Client: The site to be bound mixes acidic side chains with aromatic and aliphatic ones, spread over strands and loops, so a binder has to cover greasy surface while accommodating charge. The target is a DUF2218 domain-containing protein from Photobacterium, and the binder is a nanobody.

Target: MAKVHISQLHHTFQRALTDMVAGEAIEARTFKKDRGIVVLKQDVDYFIFKQFGFDNKTLTFDSVGLLKQLKKAIAKEFPRSNMAWIVHFEGVTLIETLSADHSPQPSLF

Starting nanobody: QLQLVESGGGLVQAGGSMRLSCAASRNIERYVLGWHRQAPGKQRELVAKIFSSNADYADSVKGRFTISRDNTKNTVYLQMNSLKVEDTAVYYCAAVPLGEEEPYWGQGTQVTVSS

Consultant: All structures and outcomes here are computed predictions, with no experiment behind them. Numbering runs sequentially along each chain, without an antibody scheme. Each mutant is compared with the reference, the best design so far.

Client: Does combining asparagine 54 to tyrosine, valine 96 to leucine and glutamate 100 to valine make the association less stable?

Consultant: No, predicted stability is about the same. In CDR2, Tyr54 gives up the asparagine's hydrogen bond to target Asp43 but still lies against that residue and target Tyr46. In CDR3, Leu96 meets target Phe109 as valine does, and position 100 still only grazes target Leu59. The reference stays.

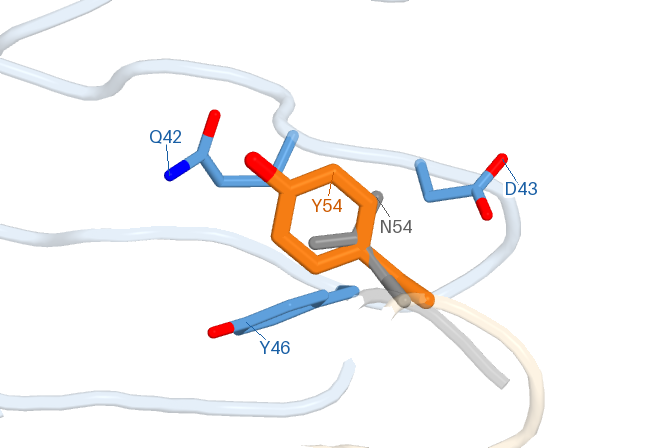
Asparagine 54 to tyrosine, with the old side chain gray, the new one orange, and target Gln42, Asp43 and Tyr46 blue. Each close-up shows one of several predicted models, with close polar atoms joined by dashes; the text follows the consensus of the predictions, so the two can differ.

Client: Does asparagine 54 to tyrosine alone improve affinity?

Consultant: No, predicted affinity is steady, so it is not adopted. The hydrogen bond again disappears while contact with target Asp43 and Tyr46 persists. Perhaps that bond is worth little, or the larger ring compensates.

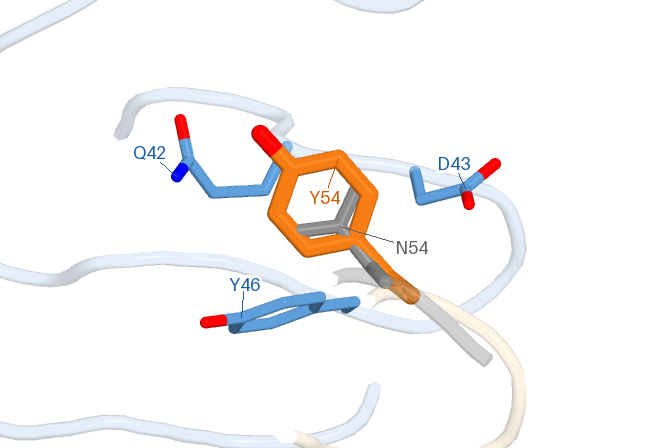
Asparagine 54 to tyrosine, beside target Gln42, Asp43 and Tyr46.

Client: Would aspartate 56 to tyrosine be a gain or a loss for binding?

Consultant: A predicted loss. This CDR2 aspartate only brushes target Gln42, whereas the tyrosine rests on target Leu94. A new hydrophobic contact would ordinarily help, so the contacts leave the result unexplained.

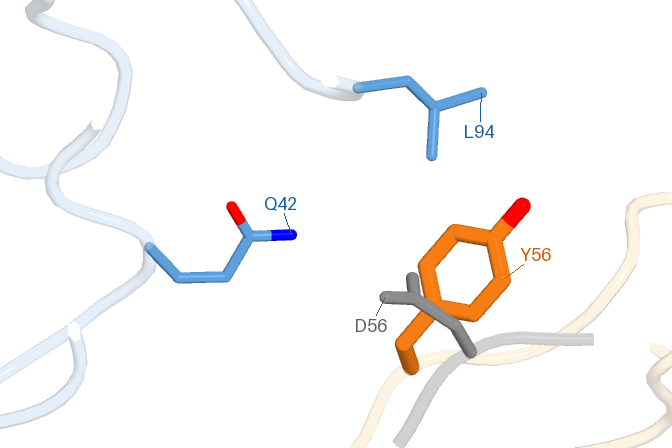
Aspartate 56 to tyrosine, with target Gln42 and Leu94.

Client: Does glutamate 100 to methionine strengthen the binder's hold?

Consultant: No, modelled binding gets weaker. Both side chains scarcely reach target Leu59. The mutation may remove a useful charge from CDR3 without burying the greasy replacement, though the contacts show no cause.

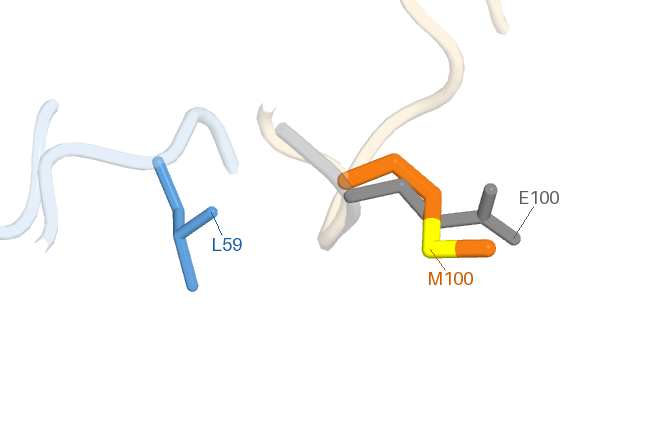
Glutamate 100 to methionine, near target Leu59.

Client: Is the glutamate 101 to aspartate mutant expected to keep, gain or lose binding?

Consultant: It is expected to keep it. Glu101 in CDR3 lies along target Lys57 and Leu59. The shorter aspartate retains the charge and only the leucine contact, which suggests that reaching the lysine matters little. The starting design remains the reference.

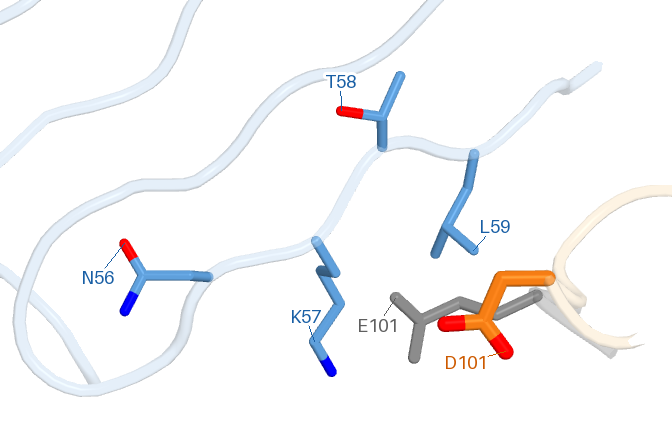
Glutamate 101 to aspartate, with target Lys57, Thr58 and Leu59.

Client: Would phenylalanine 51 to tyrosine bind any differently from the reference?

Consultant: Yes, more strongly in the prediction, and this mutant becomes the reference. Either ring at this CDR2 position sits against target Tyr46. The added hydroxyl may suit the acidic surroundings, but no new hydrogen bond appears to support that idea.

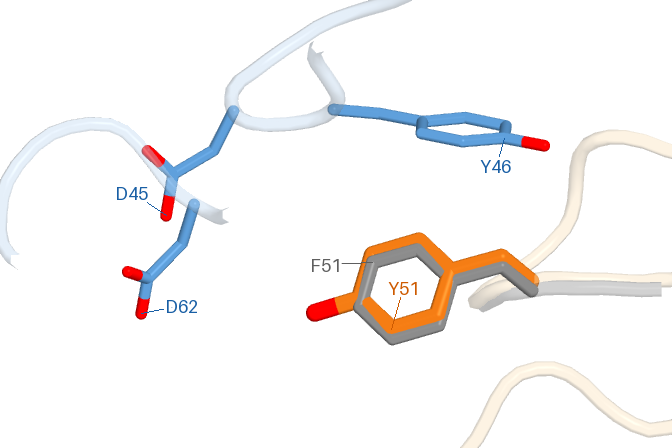
Phenylalanine 51 to tyrosine, among target Asp45, Tyr46 and Asp62.

Client: With the binder's Tyr51 in place, does aspartate 56 to tyrosine make the association less stable?

Consultant: Yes, the computed association becomes less stable, so the aspartate stays. Once more a glancing contact with target Gln42 is traded for packing against target Leu94, which apparently is not enough to pay for the substitution.

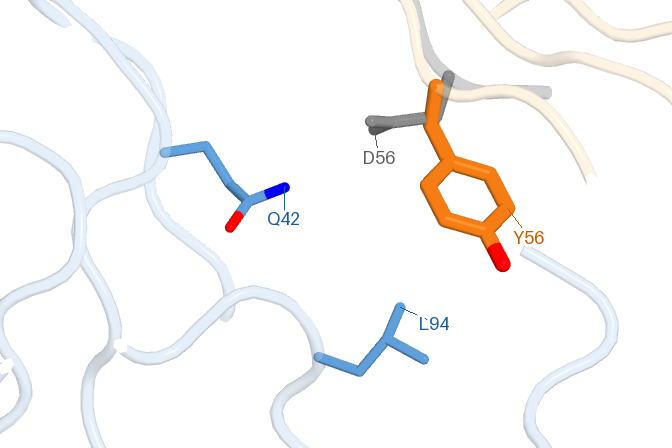
Aspartate 56 to tyrosine, shown with target Gln42 and Leu94.

Client: Do tyrosine 31 to methionine, serine 52 to arginine and asparagine 54 to tyrosine together improve affinity?

Consultant: Yes, predicted affinity improves, and all three enter the reference. Position 31 in CDR1 has no lasting target contact either way. Arg52, unlike the serine, skims target Val44 and Asp45, and Tyr54 loses the hydrogen bond but covers target Gln42 as well as Asp43 and Tyr46. Positive charge near this acidic stretch plausibly helps, though no single mutation can take the credit.

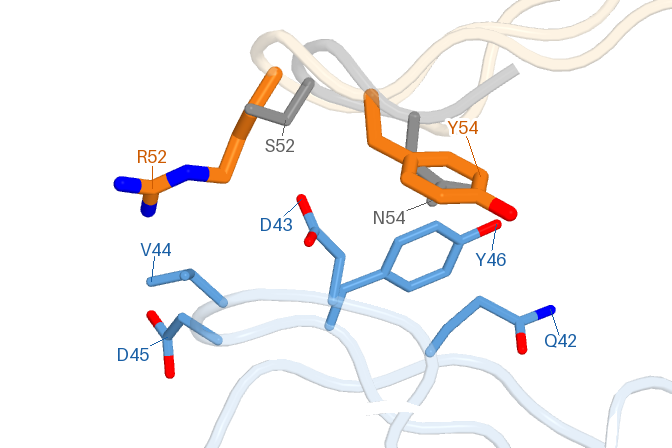
Asparagine 54 to tyrosine and serine 52 to arginine, along target Gln42 through Tyr46.

Client: Would valine 96 to phenylalanine be a gain or a loss?

Consultant: A loss, as modelled. The binder's Val96 presses on target Phe109, while the phenylalanine finds no stable partner. Binder Val32 picks up target Tyr46, but that does not compensate. Since leucine is tolerated here in an earlier combination, the ring is probably too bulky or rigid.

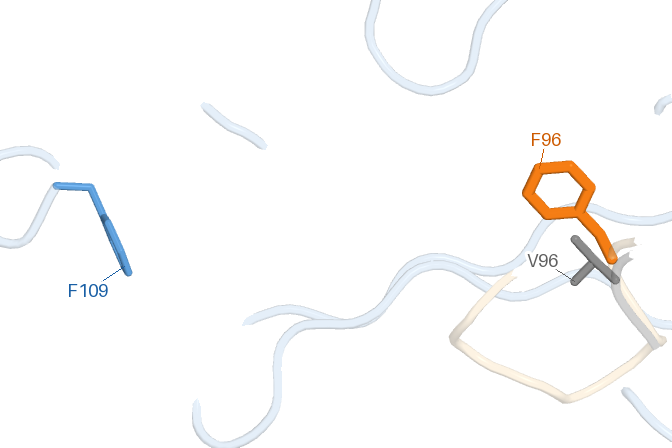
Valine 96 to phenylalanine, with target Phe109.

Client: Does combining tyrosine 51 to isoleucine, leucine 98 to tyrosine and proline 103 to valine strengthen the hold?

Consultant: No, predicted binding gets far weaker. Ile51 still meets target Tyr46, and Tyr98 still covers target Thr60, Phe61 and Asp62, but Val103 in CDR3 keeps only target Leu108, losing the proline's contact with Phe109. Elsewhere, binder Val32 shifts from target Thr60 to Tyr46, binder Tyr54 leaves that tyrosine, and binder Lys49 gains a salt bridge to target Asp43. The interface seems to rearrange, and the blame cannot be apportioned.

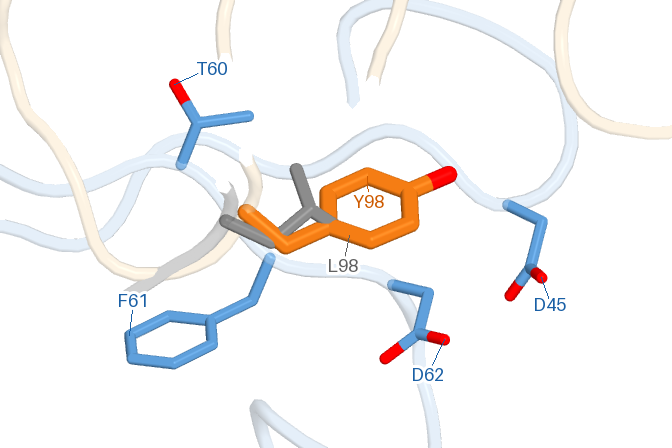
Leucine 98 to tyrosine, with target Asp45, Thr60, Phe61 and Asp62.

Client: Should a mutant with glutamate 29 to arginine, arginine 52 to serine and tyrosine 54 to valine keep, gain or lose binding?

Consultant: It is expected to lose binding. Position 29 in CDR1 has no persistent contact in either form. Ser52 gives up the light touch on target Val44 and Asp45, and Val54 keeps target Asp43 and Tyr46 but misses Gln42. Reduced coverage by CDR2 is a reasonable explanation, though these mutations are not separated.

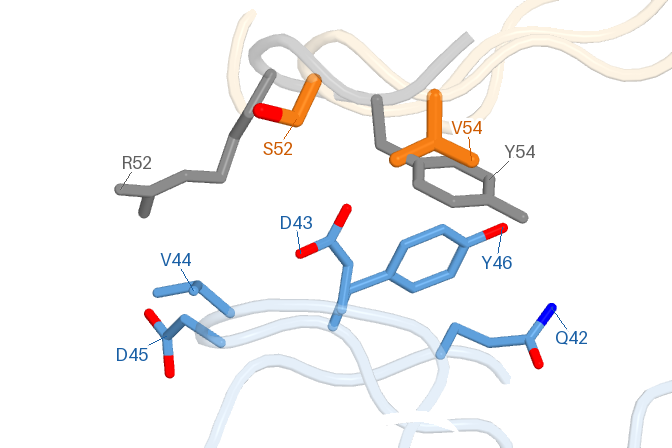
Tyrosine 54 to valine and arginine 52 to serine, along target Gln42 through Tyr46.

Client: Would alanine 94 to tyrosine leave binding any different?

Consultant: Yes, it is predicted to be weaker. The small CDR3 alanine touches target Phe109. Tyrosine instead leans on target Leu108 and hydrogen bonds to the backbone there and at target Ser107, which binder Leu46 now also contacts. These additions may come at the cost of displacing the target's terminal phenylalanine.

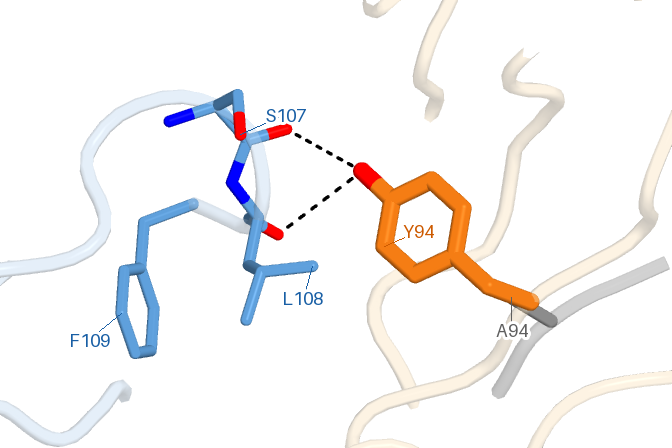
Alanine 94 to tyrosine, with target Ser107, Leu108 and Phe109.

Client: Do valine 32 to leucine, tyrosine 51 to phenylalanine and arginine 52 to serine make the association less stable?

Consultant: Yes, far less stable by prediction. In the reference, Val32 in CDR1 contacts target Thr60 and Phe109, Tyr51 meets target Tyr46, and Arg52 grazes target Val44 and Asp45. The mutant cannot be placed reliably, so there are no new contacts to compare. Crowding by leucine is possible, but the two reversions may contribute too.

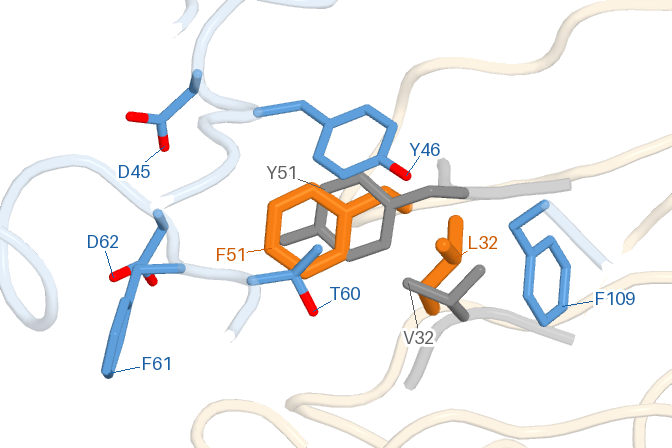
Tyrosine 51 to phenylalanine and valine 32 to leucine, with target residues including Tyr46, Thr60 and Phe109.

Client: Does leucine 98 to tyrosine by itself improve affinity?

Consultant: No, predicted affinity drops sharply. Leu98 in CDR3 lies across target Thr60, Phe61 and Asp62, and with tyrosine no trustworthy bound arrangement emerges. Both mutants carrying Tyr98 fare very poorly, suggesting that this surface suits a compact aliphatic side chain better than a long aromatic one.

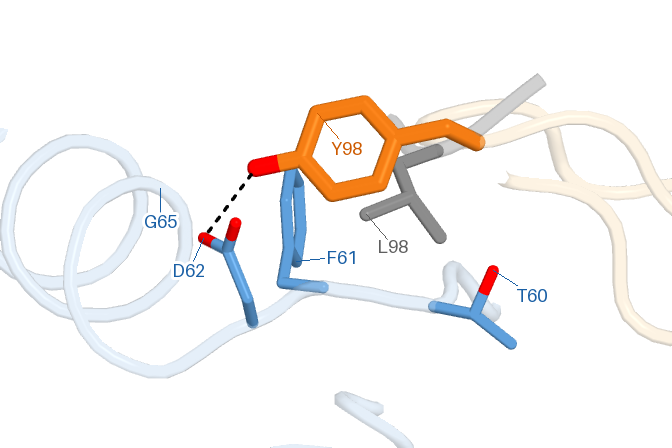
Leucine 98 to tyrosine, near target Thr60, Phe61, Asp62 and Gly65.

Client: On the present reference, would aspartate 56 to tyrosine be a gain or a loss?

Consultant: A predicted gain, and it joins the reference. Here the aspartate has no consistent partner, while the tyrosine reaches target Thr93 and Pro106 as well as Leu94. Binder Val32 adds contacts with target Tyr46 and Leu108, and framework His36 also meets that leucine. The same mutation loses before the changes at binder positions 31, 52 and 54, so together they may seat the nanobody where the ring can engage a fuller patch.

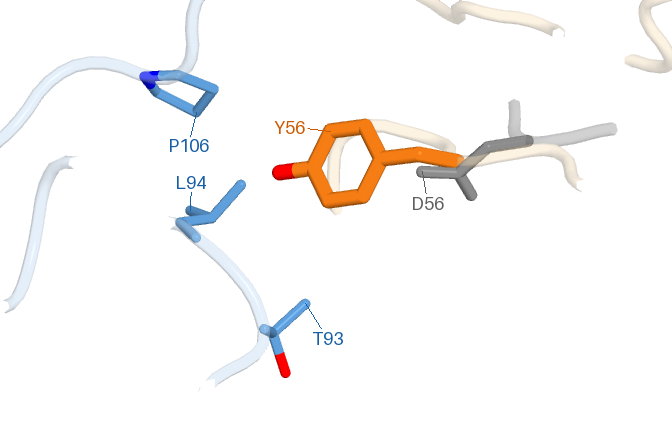
Aspartate 56 to tyrosine, with target Thr93, Leu94 and Pro106.

Client: Does serine 53 to aspartate strengthen the hold?

Consultant: No, computed binding gets much weaker. Ser53 in CDR2 just reaches target Asp43, whereas the aspartate makes no sustained contact, plausibly because like charges repel. Binder Val32 loses target Tyr46 and Leu108, binder Leu46 loses target Pro106, and target Phe109 settles against binder Val32, Lys49 and Ala94. The serine stays.

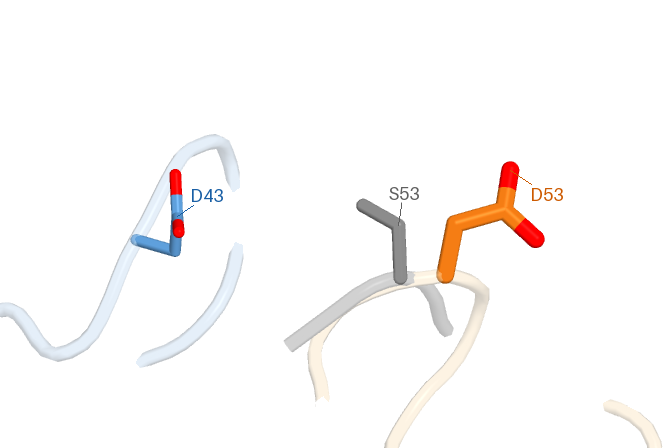
Serine 53 to aspartate, near target Asp43.

Client: Which design is best overall?

Consultant: The one carrying tyrosine 31 to methionine, phenylalanine 51 to tyrosine, serine 52 to arginine, asparagine 54 to tyrosine and aspartate 56 to tyrosine. It is predicted to bind far better than the start, with a confidently modelled interface.

Final nanobody: QLQLVESGGGLVQAGGSMRLSCAASRNIERMVLGWHRQAPGKQRELVAKIYRSYAYYADSVKGRFTISRDNTKNTVYLQMNSLKVEDTAVYYCAAVPLGEEEPYWGQGTQVTVSS

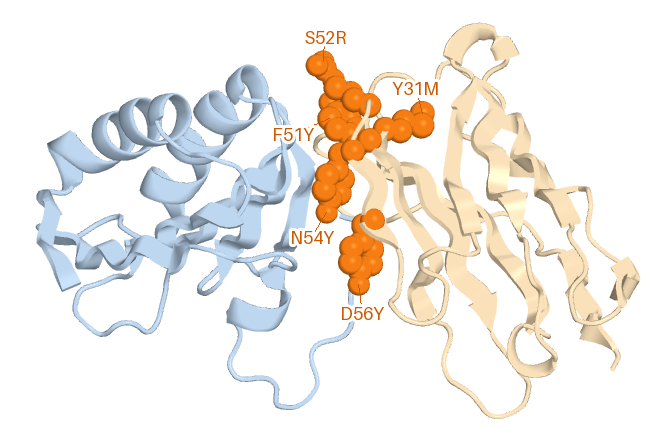
The whole final complex, with the target pale blue, the binder pale orange and the side chains that differ from the start as orange spheres.

Client: What does this target want from a binder?

Consultant: The predictions favor a tyrosine-rich CDR2: Tyr51 on target Tyr46, Tyr54 across target Gln42, Asp43 and Tyr46 with a hydrogen bond to the glutamine, and Tyr56 on target Thr93, Leu94 and Pro106. Context matters, since the binder's Tyr54 is neutral alone and its Tyr56 helps only once Met31, Arg52 and Tyr54 are present.

Elsewhere they favor compact hydrophobic side chains. Binder Val32, Val96 and Pro103, with His36 and Lys49, hold the target's tail around Leu108, the lysine hydrogen bonding to its backbone. Binder Leu98 covers target Thr60 through Asp62. Binder Gly99 pairs its backbone with target Thr60, and binder Arg30 forms a salt bridge with target Asp62, although no mutant tests either.

The predictions argue against aromatic bulk at binder positions 94, 96 and 98, methionine at 100, and an acidic residue at 53 beside the target's Asp43.